Client: The target is bacterial SsrA-binding protein, which works with tmRNA to rescue stalled ribosomes.

Its sequence is: MLKEYSYGRYKKVIANRKARYQYEVVKSFEAGIVLEGSEVKSIRDGMVSFVDSFAQIKRGEIFLYNLHIAPYPFDNNPGYNPRRERKLLLHKKEIEKLTGTLAQKGLTLIPLRIYFKKDRAKVEIGLAKGKRLYDKRRKLREKAVEQEVKRTLKHKLR

The starting minibinder, with 64 residues, is: MEDEELEEFFKKYPSYLEALELSIKDGGMEKIFKNLAKRVLKITGSENAVRALRRIYEELKENQ

Here is the predicted structure of the unmutated complex.
């Protein structure tokens, strides 16, 4: 259950549509995100995927992993990794509270939405538990879809 | 084989192919294809590449 009013004047909110099926979200919080190059432009174009993304606290800082941001056209950066880890911006006291809370077994941090607030990119991070039944059924469907996509693209592009 | 320009585009920009694949798993395929078509047209200048991309989208849409 997401509250749109808590994100200010957002017009290009990109939601992790599958998160509510994969996880039970206990609570959420807003963090900033450190972006490189023209990643801001790609996010504004909606070229973002949350598949397999998660956050972790590492040495008193919080990082978002596997978030896929496609490169922006003509922004020539041959070393760009669309899935590079990205630092999240959150006050140290809040990170300390999360560290204690995450000591509880079965909790993970997942991105729920990405949006802009006064030209700054923000990410809503959910503190969540995985859903056991969804994991198995969803993985089987995702593998079937992935195989069909690869077959279709291989046929059309070869 | 239908459009060598689209094939060359994805060879040069494999991250866009990954974005397409992820959009099918993540949902929101229509929005991603629309934005991808704009990027293909901008980079290649080819309406044929865009049409080839649209044919791929329609086939994938039918398989969902």
């Amino acid at each position: 259950m997401l509250k749109e009013y808590s994100y200010g004047r957002y017009k290009k909110v990109i939601a992790n549509r599958k998160a509510r099926y994969q996880y039970e979200v206990v609570k959420s919080f807003e963090a900033g995100i450190v972006l490189e190059g023209s990643e801001v432009k790609s996010i504004r174009d909606g070229m973002v995927s949350f598949v397999d993304s998660f956050a972790q606290i590492k040495r008193g800082e919080i990082f978002l992993y596997n978030l896929h941001i496609a490169p922006y056209p003509f922004d020539n950066n041959p070393g760009y990794n669309p899935r590079r880890e990205r630092k999240l911006l959150l006050h140290k006291k809040e990170i300390e509270k999360l560290t204690g809370t995450l000591a509880q077994k079965g909790l993970t941090l997942i991105p729920l939405r990405i949006y802009f607030k006064k030209d700054r990119a923000k990410v809503e991070i959910g503190l969540a538990k995985g859903k056991r039944l969804y994991d198995k059924r969803r993985k089987l469907r995702e593998k079937a879809v992935e195989q069909e996509v690869k077959r279709t693209l291989k046929h059309k592009l070869r | 084989m239908e459009d060598e320009e689209l094939e060359e585009f994805f060879k040069k920009y494999p991250s866009y192919l990954e974005a397409l694949e992820l959009s099918i798993k993540d949902g929101g395929m229509e929005k991603i294809f629309k934005n991808l078509a704009k990027r293909v047209l901008k980079i290649t200048g080819s309406e044929n590449a865009v049409r080839a991309l649209r044919r791929i989208y329609e086939e994938l849409k039918e398989n969902q």

What is the site like?

Consultant: It combines the target's long C-terminal helix, which carries V149, L153 and L157, with a largely loop-built surface around M47, H68 and P71 to F74. All structures and outcomes here are computed predictions, with no binding measurements behind them.

Client: What does L60K do, in the binder's fourth helix?

Consultant: It is predicted to be deleterious, so the starting design remains the current lead. L60 rests against the target's T152, and a charge may be poorly tolerated there. The variant has no reliable modelled pose, so its contacts cannot confirm that.

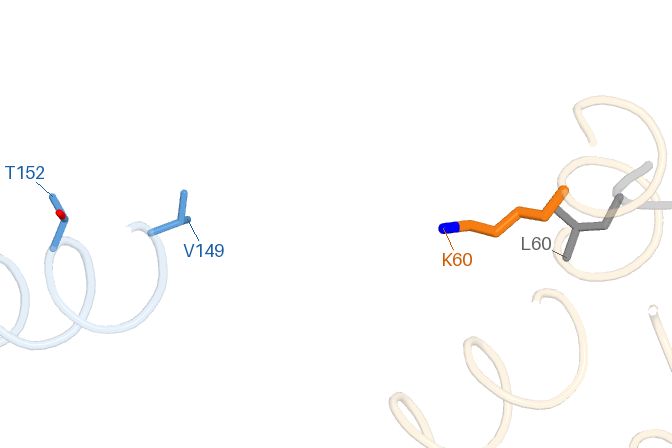
L60K near target V149 and T152, with the old side chain gray, the new one orange and target residues blue. In every panel, a dashed line is a polar contact in that particular model; a bond that most other predictions lack is treated as absent in the text.

Client: And A19F, in the second helix?

Consultant: This change is predicted to be beneficial and is carried forward. Alanine only grazes the target's M47, H68 and A70, while phenylalanine packs against M47, V48 and H68. The ring probably fills vacant space, outweighing the backbone hydrogen bonds lost by binder D26 and N35.

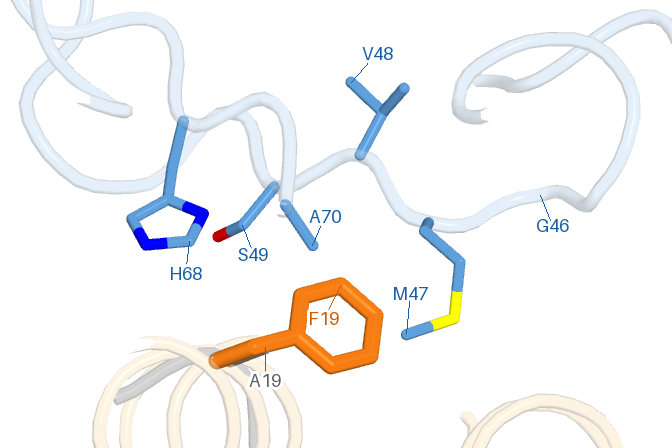
A19F with target G46 to S49, H68 and A70.

Client: What about I32T, in the third helix?

Consultant: The prediction is strongly beneficial, and the variant becomes the current lead. I32 lost its contact with target M47 when F19 arrived, and threonine makes no lasting target contact either. The contacts do not explain this gain.

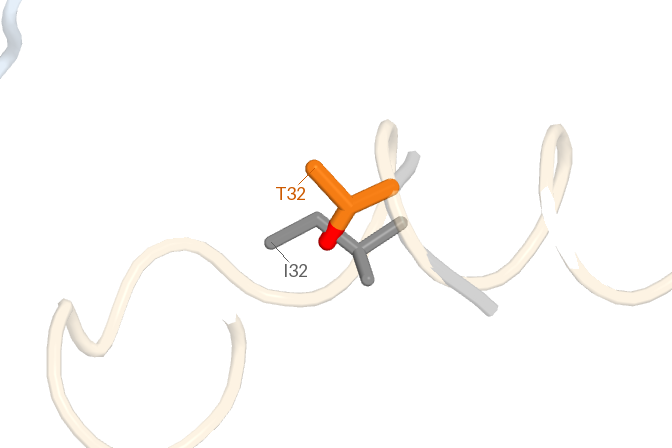
I32T, with no target residue near enough to draw.

Client: How does D3E/K31E/E62K fare?

Consultant: The combination is predicted to be beneficial, and all three changes stay. Binder E3 lies against target K156 and L157, where aspartate only brushed K156. E31 forms a salt bridge with target K12, replacing lysine's glancing contact with V13. Position 62 has no persistent target contact before or after. Better charge matching may help, but no single change can be credited.

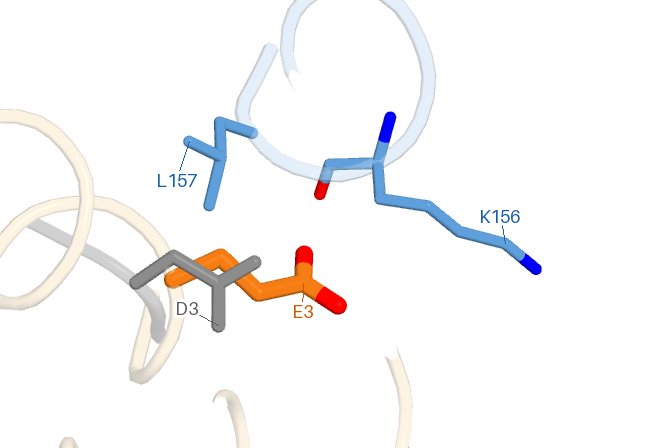
D3E with target K156 and L157.

Client: What happens with E18A, in the second helix?

Consultant: It is predicted to be strongly deleterious and is dropped. Binder E18 packs against and hydrogen-bonds to target H68, and forms a salt bridge with R83. Alanine keeps only a faint touch on H68, so the carboxylate seems to be an important anchor.

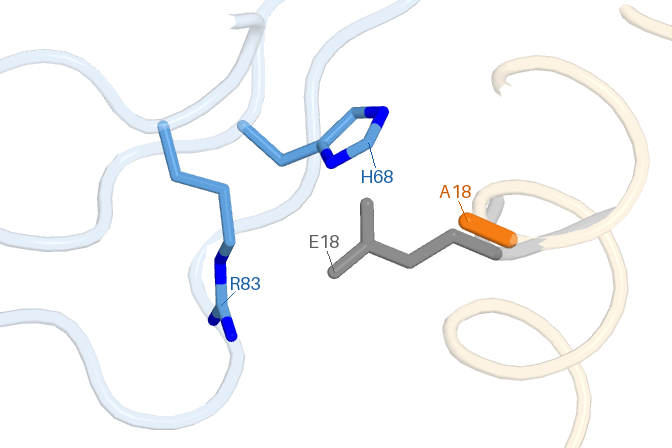
E18A with target H68 and R83.

Client: And F19M?

Consultant: Strongly deleterious is the prediction, so F19 stays. Methionine still meets target M47 and H68 but trades V48 for A70, and binder Y16 loses its packing against P71. Since phenylalanine outperforms both alanine and methionine, this spot appears to suit a broad, rigid ring.

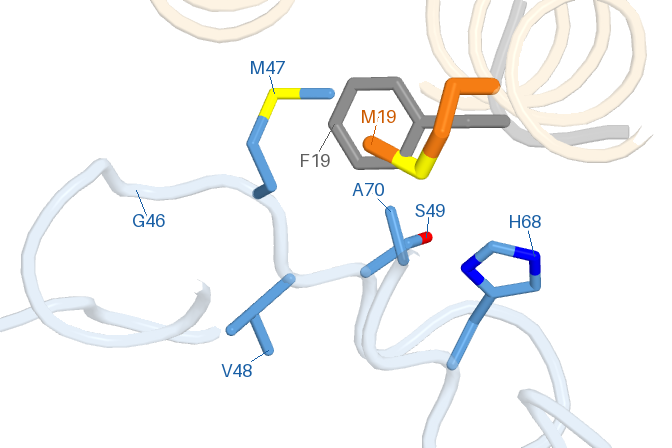
F19M with target G46 to S49, H68 and A70.

Client: What does R39Y do, in the third helix?

Consultant: It is predicted to be beneficial and joins the current lead. Arginine forms a salt bridge with target D45 and a hydrogen bond to the P71 backbone. Tyrosine gives up both, but hydrogen-bonds to and packs against D45 while retaining M47, Y72 and P73. Binder N35 also regains its bond to the D45 backbone. A ring with a polar tip plausibly suits these mostly nonpolar neighbours.

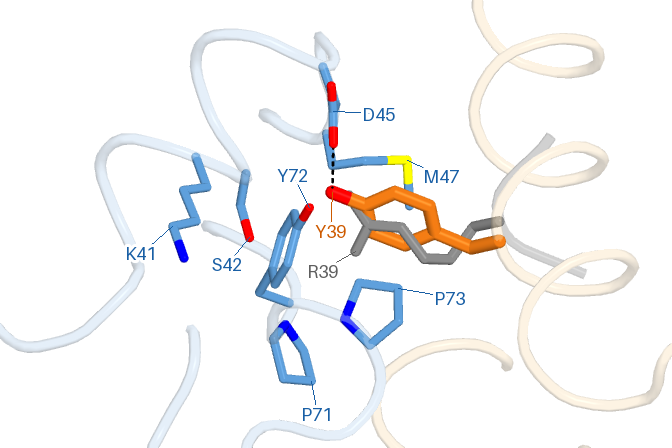
R39Y with target residues including D45, M47, Y72 and P73.

Client: How about L22I, in the second helix?

Consultant: This variant is predicted to be highly deleterious, and L22 is retained. Leucine touches target S49, V51, H68 and R83, whereas isoleucine reaches only V51 and H68. Binder E18 also loses its hydrogen bond to H68. Branching closer to the backbone probably spoils the fit.

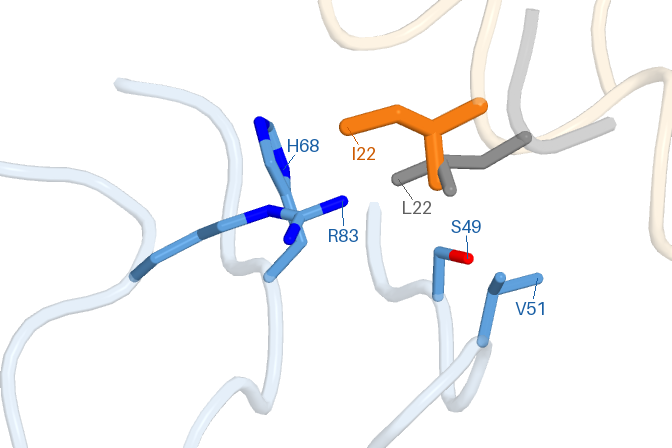
L22I with target S49, V51, H68 and R83.

Client: And N35I, in the third helix?

Consultant: It is set aside, being predicted to be strongly deleterious. Binder N35 hydrogen-bonds to the target backbone at D45 and G46. Isoleucine packs against M47 instead, but its side chain cannot form hydrogen bonds, which likely accounts for the loss.

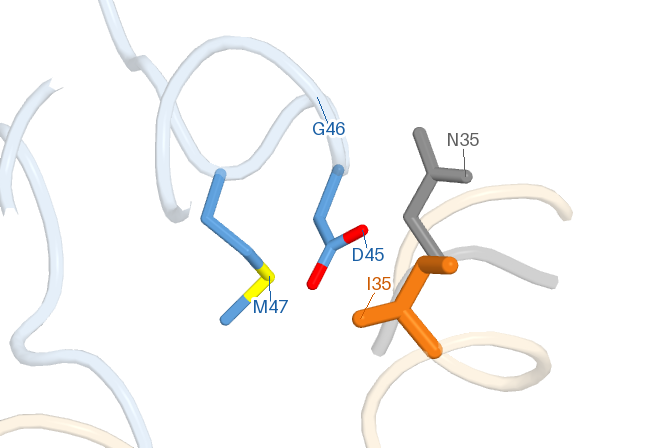
N35I with target D45, G46 and M47.

Client: What comes of E59I, in the fourth helix?

Consultant: The change is predicted to be neutral, so the current lead stands. Isoleucine keeps glutamate's packing against target K156 but loses the salt bridge. That charge pair seems dispensable, as those exposed to water often are.

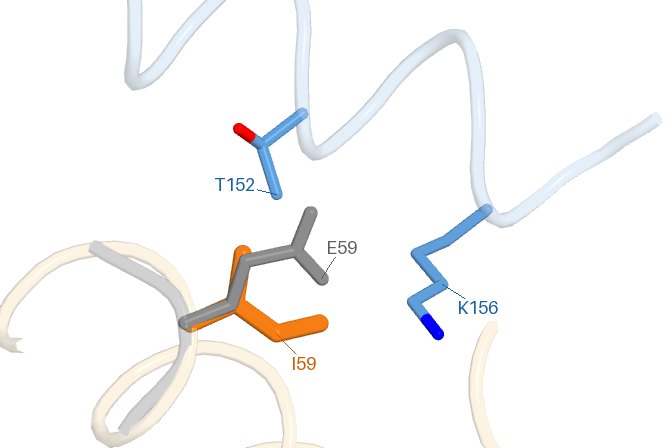
E59I with target T152 and K156.

Client: What about K42H, in the third helix?

Consultant: A strongly deleterious effect is predicted, so K42 remains. Both side chains lie against target P73 and F74, but only lysine hydrogen-bonds to Y72. Histidine may be too short to reach, and several contacts from the binder's second helix disappear too.

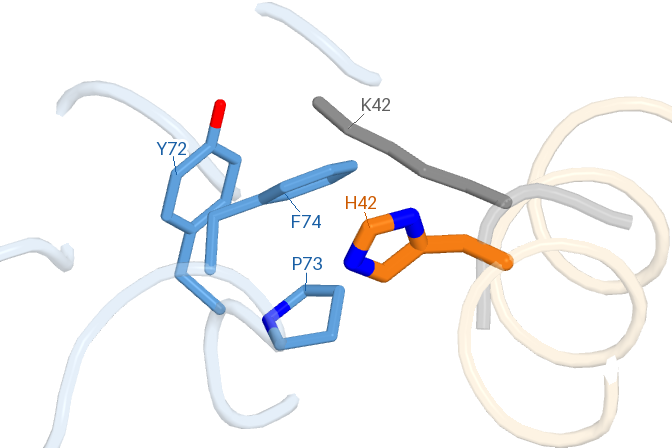
K42H with target Y72, P73 and F74.

Client: And L6V, in the first helix?

Consultant: It is predicted to be neutral and is not adopted. The shorter valine loses leucine's contact with target L157, which suggests that this contact contributes little.

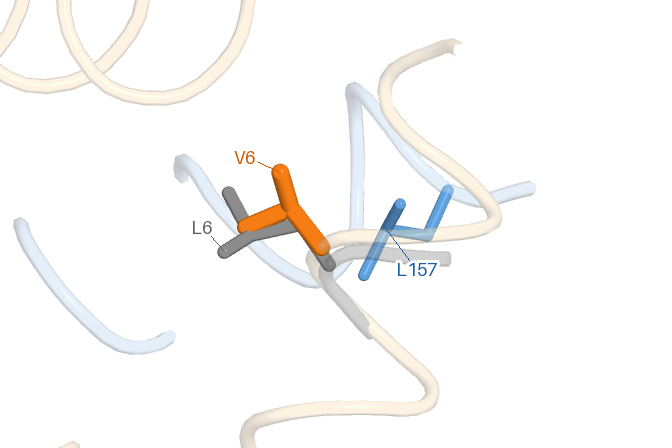
L6V with target L157.

Client: How does E3A fare?

Consultant: The prediction is neutral, and E3 stays. Alanine sits against target L157 just as glutamate does, so the current lead appears not to need a long acidic side chain here.

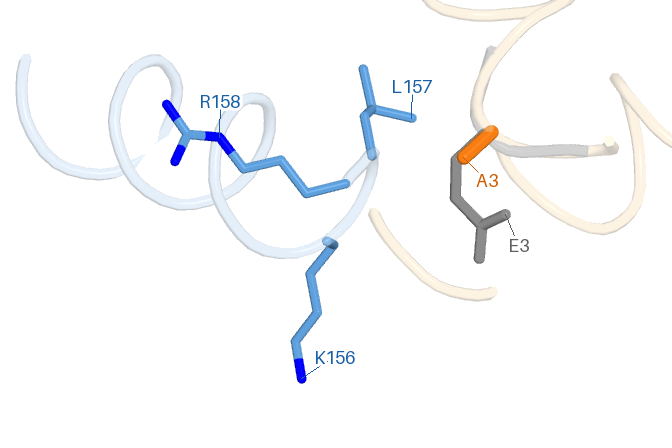
E3A with target K156, L157 and R158.

Client: What does K25L/A37L/L60I do?

Consultant: Together they are predicted to be strongly deleterious, and none is kept. Binder K25 lies along target E142, V145 and E146, forming a salt bridge with E146. Leucine loses all of that, keeping only a backbone hydrogen bond with target K18. I60 retains V149 and T152 but loses E148, and neither residue at position 37 steadily touches the target. Removing a positive charge from an acidic patch is a plausible cause, though this variant cannot separate the three changes.

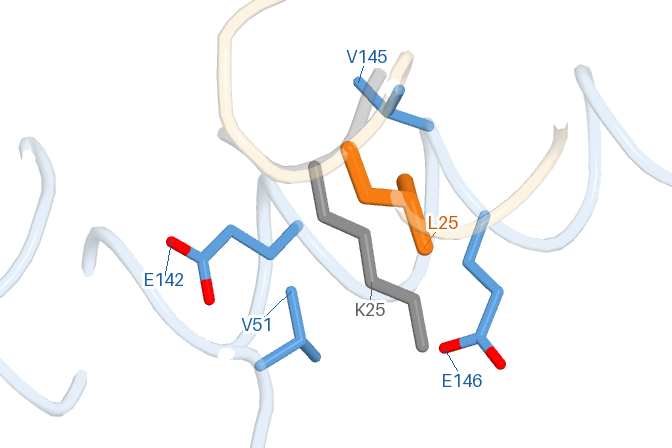
K25L with target V51, E142, V145 and E146.

Client: And E4Q, in the first helix?

Consultant: This one is predicted to be neutral, leaving the current lead as it is. Glutamate only skims target L157 and glutamine makes no regular contact, so the charge seems unimportant.

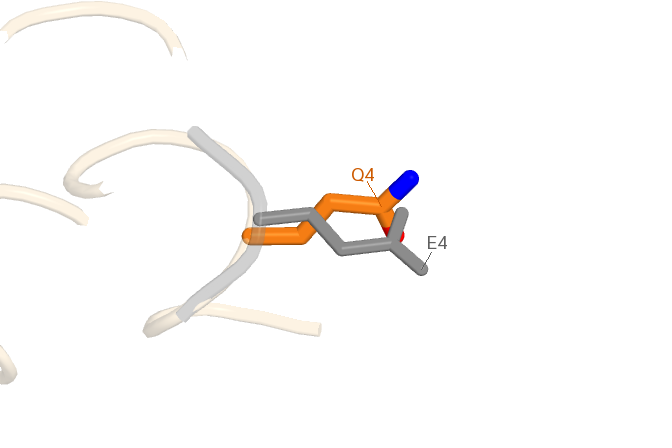
E4Q, with no target residue near enough to draw.

Client: What about N63T, in the fourth helix?

Consultant: It is predicted to be deleterious, so N63 stays. Threonine still touches target E148 but loses asparagine's hydrogen bond, perhaps because its reach is shorter. Binder I24 and K25 also slip away from V145.

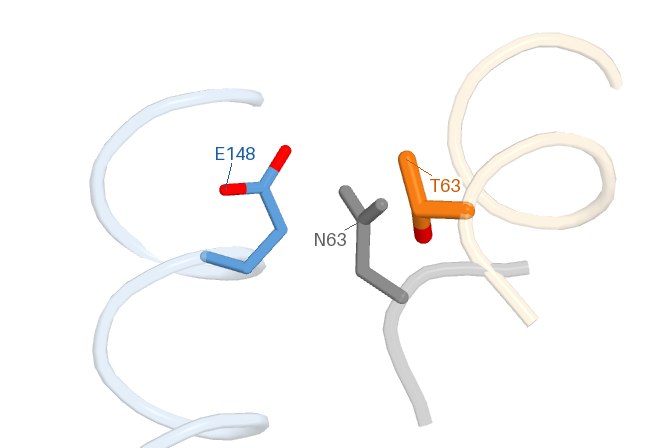
N63T with target E148.

Client: Which design is best overall?

Consultant: The one carrying D3E/A19F/K31E/I32T/R39Y/E62K. Together these changes are predicted to be strongly beneficial relative to the start, and the interface is modelled with confidence.

Its sequence is: MEEEELEEFFKKYPSYLEFLELSIKDGGMEETFKNLAKYVLKITGSENAVRALRRIYEELKKNQ

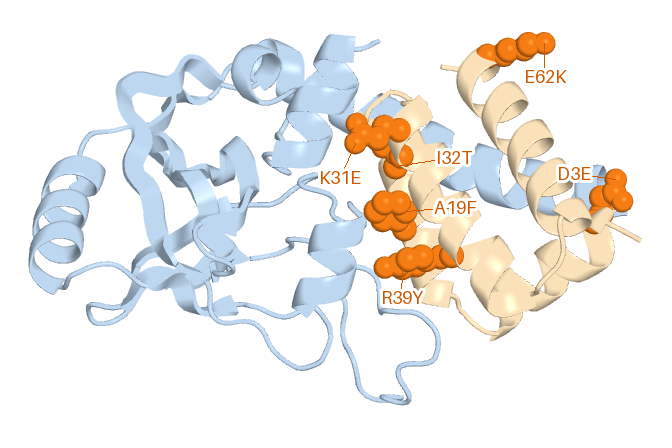
The final complex, with the target pale blue, the binder pale orange and side chains that differ from the start as orange spheres.

Client: So what does this target want from a binder?

Consultant: The predictions favor a close fit to the target's loop surface from the binder's second and third helices. That means phenylalanine at 19 against M47, V48 and H68, leucine at 22 against S49, V51, H68 and R83, and tyrosine at 39 between D45 and P73. They also favor well-placed polar groups: glutamate at 18 for H68 and R83, asparagine at 35 for the D45 and G46 backbone, and lysine at 42 for Y72.

Along the target's C-terminal helix, they favor asparagine at binder position 63 for E148, leucine over lysine at 60 and, less certainly, lysine at 25 beside E146. Threonine is preferred to isoleucine at 32 for reasons the contacts leave open, while positions 3, 4, 6 and 59 tolerate the changes tried. The predictions argue against stripping the polar groups from 18 and 35, shortening 42 or 63, and assuming that another hydrophobic side chain will fit equally well at 19 or 22.